# Substitutions in an antibody Fv modelled against a GIY-YIG nuclease

The target was a GIY-YIG nuclease family protein from Bacillaceae, possibly a single domain of it. The site combined helix, strand and loop surfaces, with exposed hydrophobic side chains among charged ones.

Target sequence: MELNNYLSLFDDYIVAPGFNRSDISKWFSMNKHKDNNRGVYAILNYKLEILYIGSSIDLRNRVPHHLYQDKLTGYFQDVLLVGIKYVAEGDVTGLERDYIRKLKPKLNKYRYNFRS

Starting Fv: VH: QVQLQESGPGLVKPSETLSLTCTVSGSSFKREPWHWVRQPPGKGLEGLGVILHDGMTYYNSALMSRVTISKDNSKSQVSLKMSSLTAADTAVYYCARIDLVKGLDVWGQGTTVTVSS VL: DIQMTQSPSSLSASLGDRVTISCSASQGISKRLNWYQQKPDGTVKLLIYYADKLQSGVPSRFSGSGSGTDYTLTISSLQPEDIATYYCQQQGNYPLTFGGGTKLEIK

Structure prediction before any mutation:
């Protein structure tokens, strides 16, 4: 189905009830992923729109920071899941650009508004 | 076409453990979440819990000490175990597929479980 | 767990009537509210998801509305095949929880 098409692009995805900081922390704790905490993440809403794509060498800290930063909460409404594509070695920003070009997330053209 | 079939014992004694299996066909099973629901005679639907694609489970808080949901990707099966049965656990038990957006979009036919001496 | 309160528990209406069923959550669920129909033979099907989205194959006389904690299912013109019990169910937090149901009968 369409959701399955989106999910096939990622190695893992976070489904957290209520999408609050505690639930995200629990997910990362239970999925003590390994030494590889580096990769590309994609924020998907209930309309199956990809809102934002980013990358980090520290996903455990970056993902909740981005989702729960007060000035950004208005942009990430009705979040369904966060897809994760892990990058064990190499260029996370290169893969991020490839994903942005392919998937055309709705908010990335406004990324200056998202700088902390 | 996705089809779900519940199977298990129809009659179980108090204090025993219920074991139910939901066999799924026509889906990519591994990447989908699954839910168990029950309905006691003359009463409403009661969710028992979910197992997500990655094996994470979330249980009804009133039942979580007695309920375990698991899956076997190689057999396309979702299982429910419920310990310490009483007559109050007499119900029709359904399995269902969870669509993360649409909810429980595909249901099994249900299997009746009676807890009696 | 989020508690779901559904009213009325039973309802009797005439063919062609507009029927409204209410559902209230113990906390905000951001429109993550689904409606199900259970026929007398026990079969259950999805009618409405995400508060107001009609599932494929469901007649357009069914509609949903609401936000926050308060949600409504409406049948604009009651038909004989609509004899059933209707359930709301929240998907804003796990575990998923149901309302107590509304048994709909035709006068």
């Amino acid at each position: 189905m369409e959701l399955n098409n989106y999910l096939s692009l990622f190695d893992d995805y976070i489904v957290a009830p209520g999408f609050n900081r505690s639930d995200i922390s629990k997910w990362f704790s239970m999925n003590k992923h390994k030494d590889n905490n580096r990769g590309v993440y994609a924020i998907l809403n209930y309309k199956l729109e990809i809102l934002y794509i980013g990358s980090s060498i520290d996903l455990r800290n970056r993902v909740p920071h981005h989702l729960y930063q007060d000035k950004l909460t208005g942009y990430f409404q009705d979040v369904l899941l966060v897809g994760i594509k892990y990058v064990a070695e190499g260029d996370v920003t290169g893969l991020e650009r490839d994903y942005i070009r392919k998937l055309k997330p709705k908010l990335n053209k406004y990324r200056y508004n998202f700088r902390s | 076409q996705v089809q779900l079939q519940e199977s298990g014992p129809g009659l179980v004694k108090p204090s025993e453990t219920l074991s139910l299996t939901c066999t799924v066909s026509g889906s990519s099973f591994k990447r989908e979440p699954w839910h168990w629901v029950r309905q006691p005679p003359g009463k409403g639907l009661e969710g028992l819990g979910v197992i997500l694609h990655d094996g994470m489970t979330y249980y009804n808080s009133a039942l979580m000490s007695r309920v375990t949901i698991s899956k076997d990707n190689s057999k396309s099966q979702v299982s429910l175990k419920m310990s310490s049965l009483t007559a109050a656990d007499t119900a029709v038990y359904y399995c269902a597929r969870i669509d993360l957006v649409k909810g429980l979009d595909v249901w099994g036919q249900g299997t009746t479980v009676t807890v009696s001496s | 767990d989020i508690q779901m309160t559904q009213s009325p528990s039973s309802l009797s209406a005439s063919l062609g009537d507009r029927v409204t069923i209410s559902c209230s959550a113990s906390q905000g669920i951001s429109k993550r509210l689904n409606w199900y129909q259970q026929k007398p033979d026990g079969t259950v099907k999805l009618l409405i998801y995400y508060a107001d989205k009609l599932q494929s194959g469901v007649p357009s006389r069914f509609s949903g509305s609401g936000s926050g904690t308060d949600y409504t299912l409406t049948i604009s013109s009651l038909q004989p095949e609509d004899i059933a019990t209707y359930y709301c169910q929240q998907q804003g937090n796990y575990p998923l929880t149901f309302g107590g149901g509304t048994k709909l009968e035709i006068k």

All structures and changes in binding were computed by a model that assessed predicted interfaces, and none was measured. Residues are numbered sequentially along each chain rather than by an antibody scheme.

In the starting complex, heavy-chain His53, Met56 and Leu100 lay against target Tyr13, Trp27/Met30 and Val15/Leu80, respectively, while heavy-chain Asp54 sat near the like charge of target Asp12. Light-chain Arg32 and Tyr50 met target Tyr46 and Asp78, and light-chain Tyr94 rested on target Pro17. Each mutant was built on the baseline, the best design up to that point, and compared with it.

## Heavy-chain H53S/V101I and light-chain Y94R

This mutant ranked far below the starting design. No reliable pose emerged, so its contacts were unknown. Heavy-chain Val101 had only grazed the target, but the other substitutions removed rings that had packed on target Tyr13 and Pro17, a plausible source of the loss.

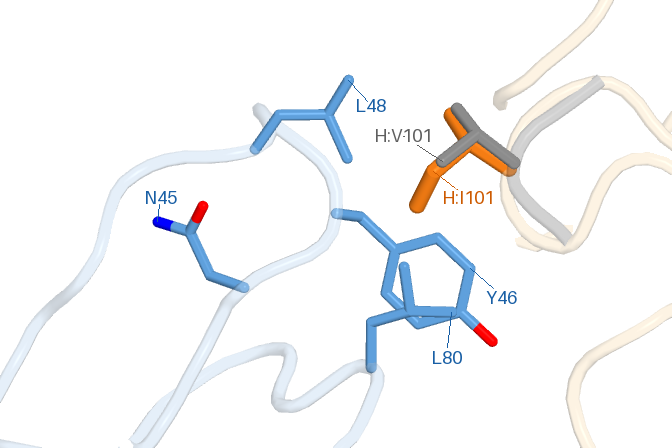
Heavy-chain V101I overlaid on the baseline pose near target Tyr46, Leu48 and Leu80, with the old side chain gray, the new one orange and the target blue. Each close-up shows one of several predicted models, with close polar atoms joined by dashes; only those that persist from model to model count as bonds in the text.

## Light-chain K53S

Predicted affinity rose with K53S, which became the baseline. Neither lysine nor serine at this CDR-L2 position held a steady contact with the target, so the contacts did not explain the gain.

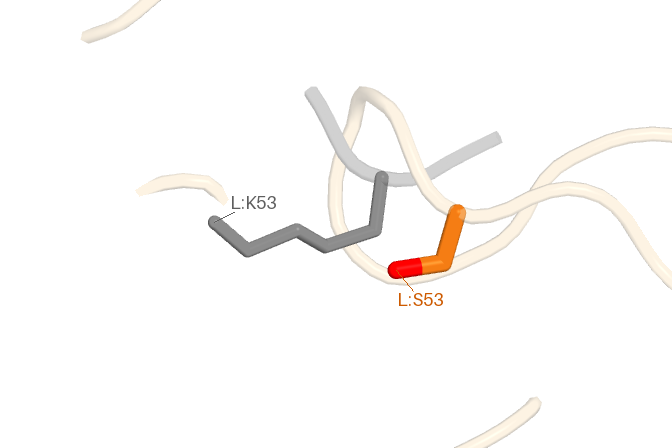
Light-chain K53S, with no target residue near enough to draw.

## Heavy-chain H53Y/D54N and light-chain L96W

The combination ranked lower and was dropped. In CDR-H2, Tyr53 added hydrogen bonds to target Asp12 and Trp27, and light-chain Trp96 reached target Pro17. However, heavy-chain Asn54 lacked the aspartate's hydrogen bond to Trp27, and heavy-chain Arg31 lost its bond to the backbone of target Leu7. These losses may have outweighed the additions.

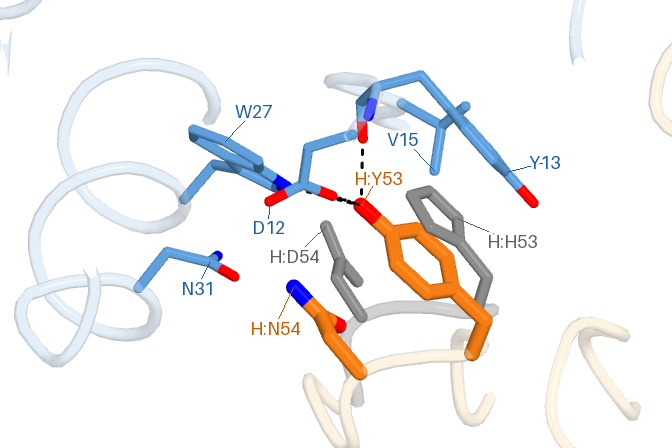
Heavy-chain H53Y/D54N beside target Asp12, Tyr13, Val15, Trp27 and Asn31.

## Heavy-chain L100Y

L100Y left predicted affinity essentially unchanged, and leucine was retained. At this CDR-H3 position, tyrosine kept the contact with target Val15 but exchanged Leu3 and Leu80 for Tyr13. The hydrophobic patch apparently accommodated a ring without rewarding it.

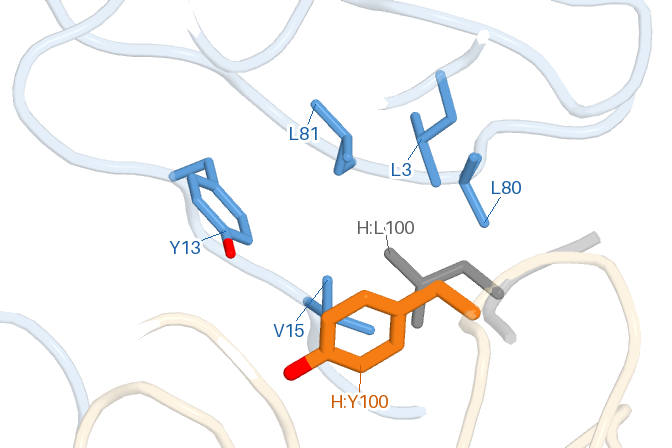
Heavy-chain L100Y among target Leu3, Tyr13, Val15, Leu80 and Leu81.

## Heavy-chain R31P/Y58I and light-chain R32H

These substitutions ranked far worse, and the mutant could not be placed with confidence. Heavy-chain Arg31 had bonded to the target backbone at Leu7 and Tyr13, whereas heavy-chain Tyr58 had only brushed Asp23. Light-chain Arg32 had lain against target Tyr46 and Asp78. Proline lacks a backbone NH and histidine lacks arginine's reach, so either could have contributed.

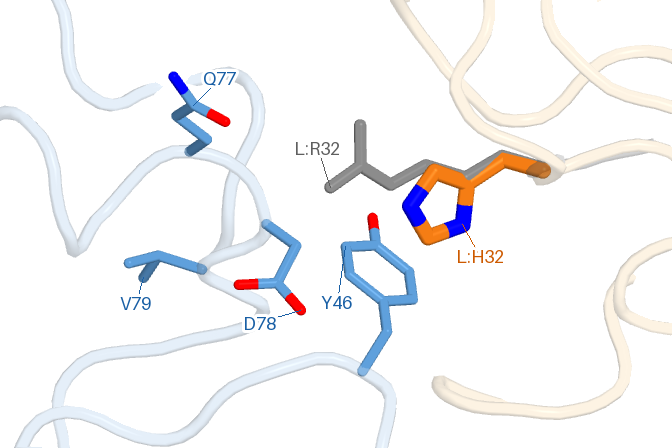
Light-chain R32H overlaid on the baseline pose near target Tyr46, Gln77, Asp78 and Val79.

## Heavy-chain L52Y/D54N and light-chain L96W

Predicted affinity rose sharply, and all three substitutions entered the baseline. Where the leucines had made no stable contact, heavy-chain Tyr52 covered target Val15, Ala16 and Pro17, and light-chain Trp96 packed on Pro17 and bonded to its backbone. Heavy-chain Tyr58 also reached target Lys26, although Asn54 gave up the bond to Trp27 and some contacts elsewhere lapsed.

D54N/L96W had ranked lower alongside H53Y, which pointed to Tyr52 as the important difference. Aromatic faces pack well against proline and small nonpolar side chains, and probably suited this stretch for that reason.

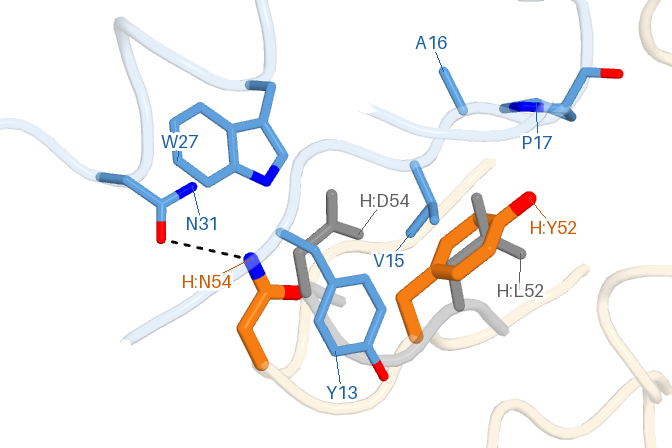
Heavy-chain L52Y/D54N near target Tyr13, Val15, Ala16, Pro17, Trp27 and Asn31.

## Heavy-chain H53Y/N54D/M56S

This CDR-H2 mutant ranked much lower and yielded no dependable pose. Heavy-chain Met56 had spanned target Lys26, Trp27 and Met30, a surface that serine was probably too short and polar to cover. Restoring Asp54 may also have brought back repulsion from target Asp12, while the effect of replacing His53, which had bonded to Asp12, could not be separated.

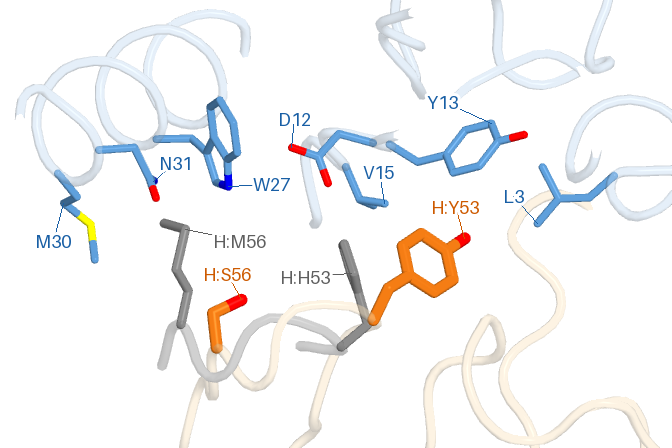
Heavy-chain H53Y/M56S with target Asp12, Tyr13, Val15, Trp27 and Met30.

## Heavy-chain M56Y and light-chain S30N/R32M

Predicted affinity fell steeply with this set. Heavy-chain Tyr56 kept methionine's partners and added target Phe19 and Asp23, but heavy-chain Tyr52 lost Ala16 and Pro17, and Thr57 lost its backbone bond to target Lys26. The bulkier ring may have displaced CDR-H2. In CDR-L1, Met32 could not reproduce arginine's bond to the backbone of target Val79, and position 30 remained peripheral.

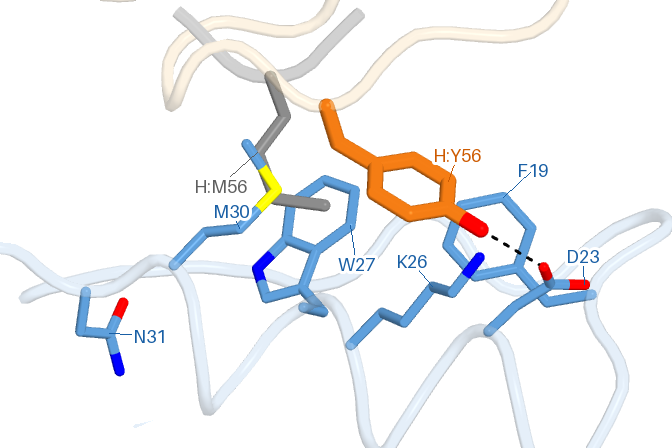
Heavy-chain M56Y against target Phe19, Asp23, Lys26, Trp27 and Met30.

## Heavy-chain Y52L/N54H

The pair ranked far worse than the baseline. Heavy-chain His54 gained a hydrogen bond to target Asp12, but Leu52 packed on Trp27 instead of the Val15–Pro17 stretch. Light-chain Trp96 lost its bond to Pro17, and heavy-chain Thr57 and Tyr58 lost their contacts with Lys26. This supported the inference that Tyr52 helped seat its neighbours, although His54 might have shared responsibility.

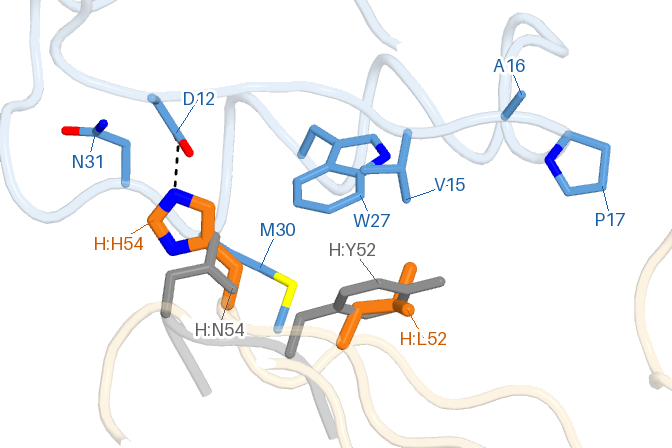
Heavy-chain Y52L/N54H near target Asp12, Val15, Ala16, Pro17 and Trp27.

## Heavy-chain M56N/L100V and light-chain N93S

This mutant ranked lower. Heavy-chain Asn56 kept only Met30 of methionine's target partners, and Val100 traded target Leu3 for Leu80. In CDR-L3, Ser93 lacked the hydrogen bond that asparagine had made to target Asn20. Every substitution shortened a contacting side chain, so the cost may have been shared.

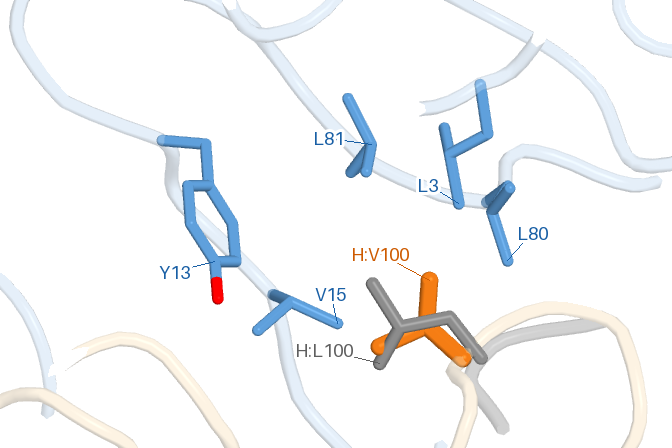
Heavy-chain L100V among target Leu3, Tyr13, Val15, Leu80 and Leu81.

## Heavy-chain H53Y and light-chain Q91E

The ranking hardly moved, and the baseline stood. Heavy-chain Tyr53 preserved histidine's bond to target Asp12 and added a bond to the Tyr13 backbone and packing on Val15, while heavy-chain Tyr58 gained a bond to Asp23. Light-chain position 91 only skimmed target Pro17 in either form. The added contacts were either worth little or offset by the new negative charge.

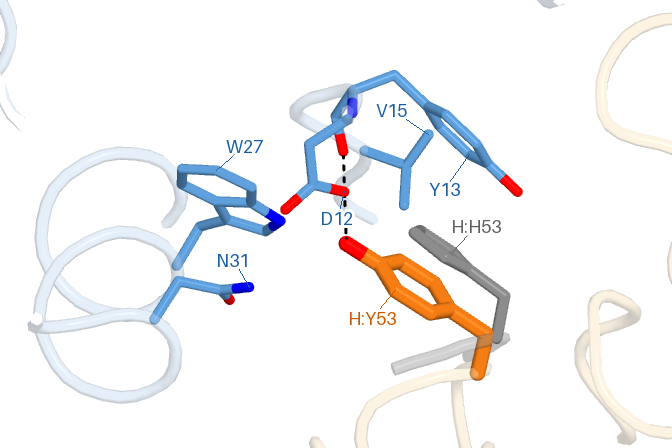
Heavy-chain H53Y beside target Asp12, Tyr13, Val15 and Trp27.

## Heavy-chain L100F and light-chain Y50F

With these two phenylalanines, predicted affinity fell. Heavy-chain Phe100 extended leucine's packing to target Tyr13, Leu80 and Leu81. In CDR-L2, however, Phe50 lost both the hydrogen bond to target Asp78 and the contact with Tyr46. Since a ring had earlier been tolerated at heavy-chain position 100, the missing hydroxyl was the likelier cause.

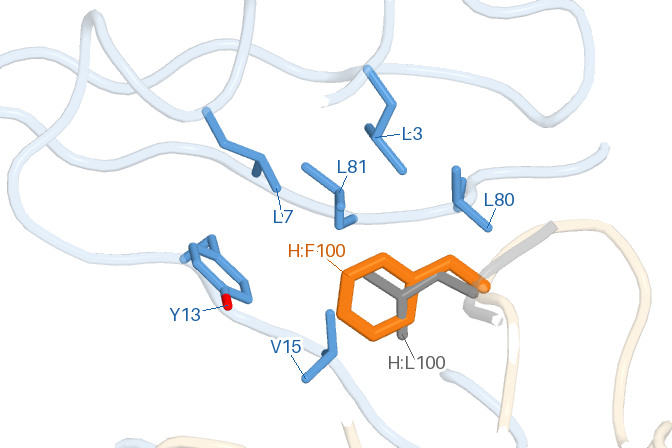
Heavy-chain L100F with target Leu3, Leu7, Tyr13, Val15, Leu80 and Leu81.

## Heavy-chain I98V

I98V ranked about level with the baseline and was not kept. Neither side chain at this CDR-H3 position engaged the target consistently, and removing a methyl group evidently mattered little.

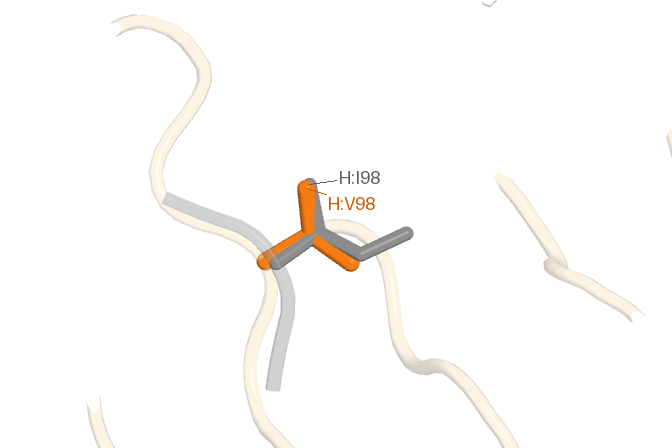
Heavy-chain I98V, with no target residue within drawing distance.

## Heavy-chain H53Y/M56Q and light-chain S30K

A large fall in predicted affinity followed these substitutions. Heavy-chain Tyr53 made the same contacts as in the neutral mutant with Q91E, and light-chain Lys30 lay against target Asp78, which serine had only grazed. Heavy-chain Gln56 kept target Lys26 but lost Trp27 and Met30. Glutamine is similar to methionine in length, which suggested that this helix required hydrophobicity as well as reach, though a cost from Lys30 was not excluded.

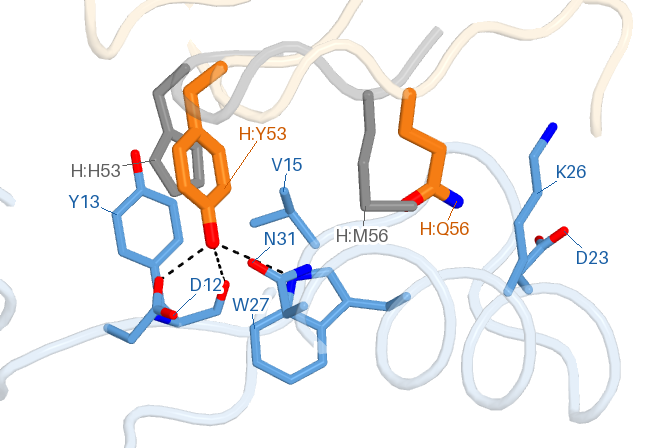
Heavy-chain H53Y/M56Q near target Asp12, Tyr13, Val15, Lys26 and Trp27.

## Heavy-chain Y58I/V101H and light-chain Y50F

This combination ranked worse. Heavy-chain Ile58 touched target Phe19 in place of Pro17 and Lys26, and Tyr52 again lost Ala16 and Pro17. Heavy-chain His101 left target Leu80 for Leu48 and a bond to the Tyr46 backbone. Light-chain Phe50 kept its packing on Tyr46 but could not bond to Asp78. The loss of either tyrosine could have accounted for the decline.

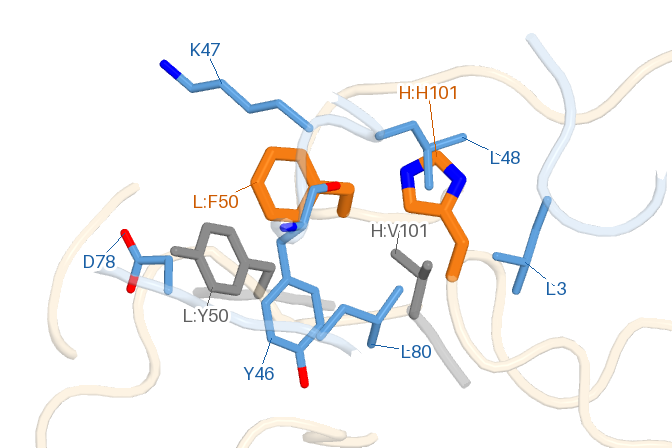
Heavy-chain V101H and light-chain Y50F near target Tyr46, Leu48, Asp78 and Leu80.

## Heavy-chain H53Y/L104M

The mutant ranked higher and became the baseline. Heavy-chain Tyr53 kept the bond to target Asp12, added bonds to Trp27 and the Tyr13 backbone, and packed on Val15 rather than Tyr13. Heavy-chain Tyr58 gained a bond to Asp23, while heavy-chain Arg31 and light-chain Arg32 lost bonds to target Tyr13 and Val79, respectively.

In CDR-H3, Met104 had no steady target contact, like the leucine before it. Earlier mutants containing H53Y had ranked level or lower, so its benefit, if any, depended on context, and Met104 may have acted indirectly.

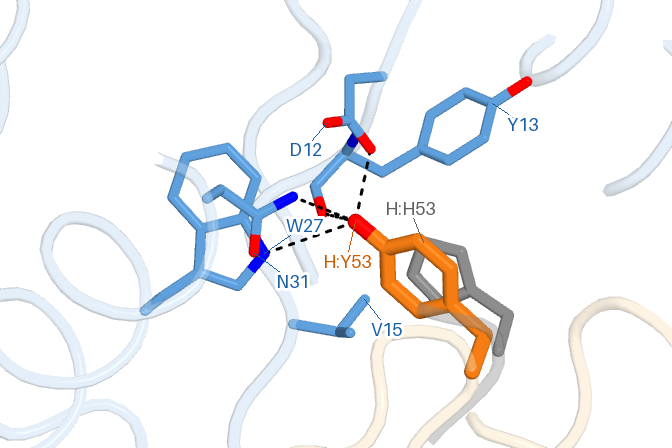
Heavy-chain H53Y with target Asp12, Tyr13, Val15, Trp27 and Asn31.

## The final design

The best design carried heavy-chain L52Y/H53Y/D54N/L104M and light-chain K53S/L96W. It ranked far above the start, and its interface was predicted with confidence.

Final Fv: VH: QVQLQESGPGLVKPSETLSLTCTVSGSSFKREPWHWVRQPPGKGLEGLGVIYYNGMTYYNSALMSRVTISKDNSKSQVSLKMSSLTAADTAVYYCARIDLVKGMDVWGQGTTVTVSS VL: DIQMTQSPSSLSASLGDRVTISCSASQGISKRLNWYQQKPDGTVKLLIYYADSLQSGVPSRFSGSGSGTDYTLTISSLQPEDIATYYCQQQGNYPWTFGGGTKLEIK

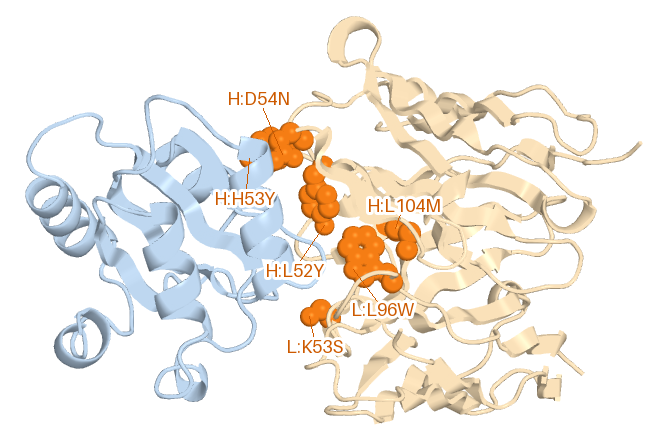
The final complex, with the target pale blue, the Fv pale orange and the side chains that differ from the start as orange spheres.

## What the predictions favored

The predictions favored aromatic cover over target Val15–Pro17, supplied by heavy-chain Tyr52 and Tyr58 and light-chain Tyr94 and Trp96. Against target Lys26, Trp27 and Met30, they favored a flexible hydrophobic side chain: every mutant replacing heavy-chain Met56 ranked lower, although none changed it alone. Leucine at heavy-chain position 100 sufficed for target Leu3 and Val15.

Around these patches, the favored designs placed hydrogen-bonding groups: histidine or tyrosine at heavy-chain position 53 for target Asp12, with neutral Asn54 alongside, light-chain Tyr50 for Asp78, and light-chain Asn93 for Asn20. They also kept heavy-chain Arg31 and light-chain Arg32.

The changes to avoid, inferred from combined substitutions, were polar or bulky replacements for heavy-chain Met56, loss of the heavy-chain Tyr52 ring, and removal of the light-chain Tyr50 hydroxyl. Additional contacts did not reliably raise predicted affinity, particularly when existing ones were lost in exchange.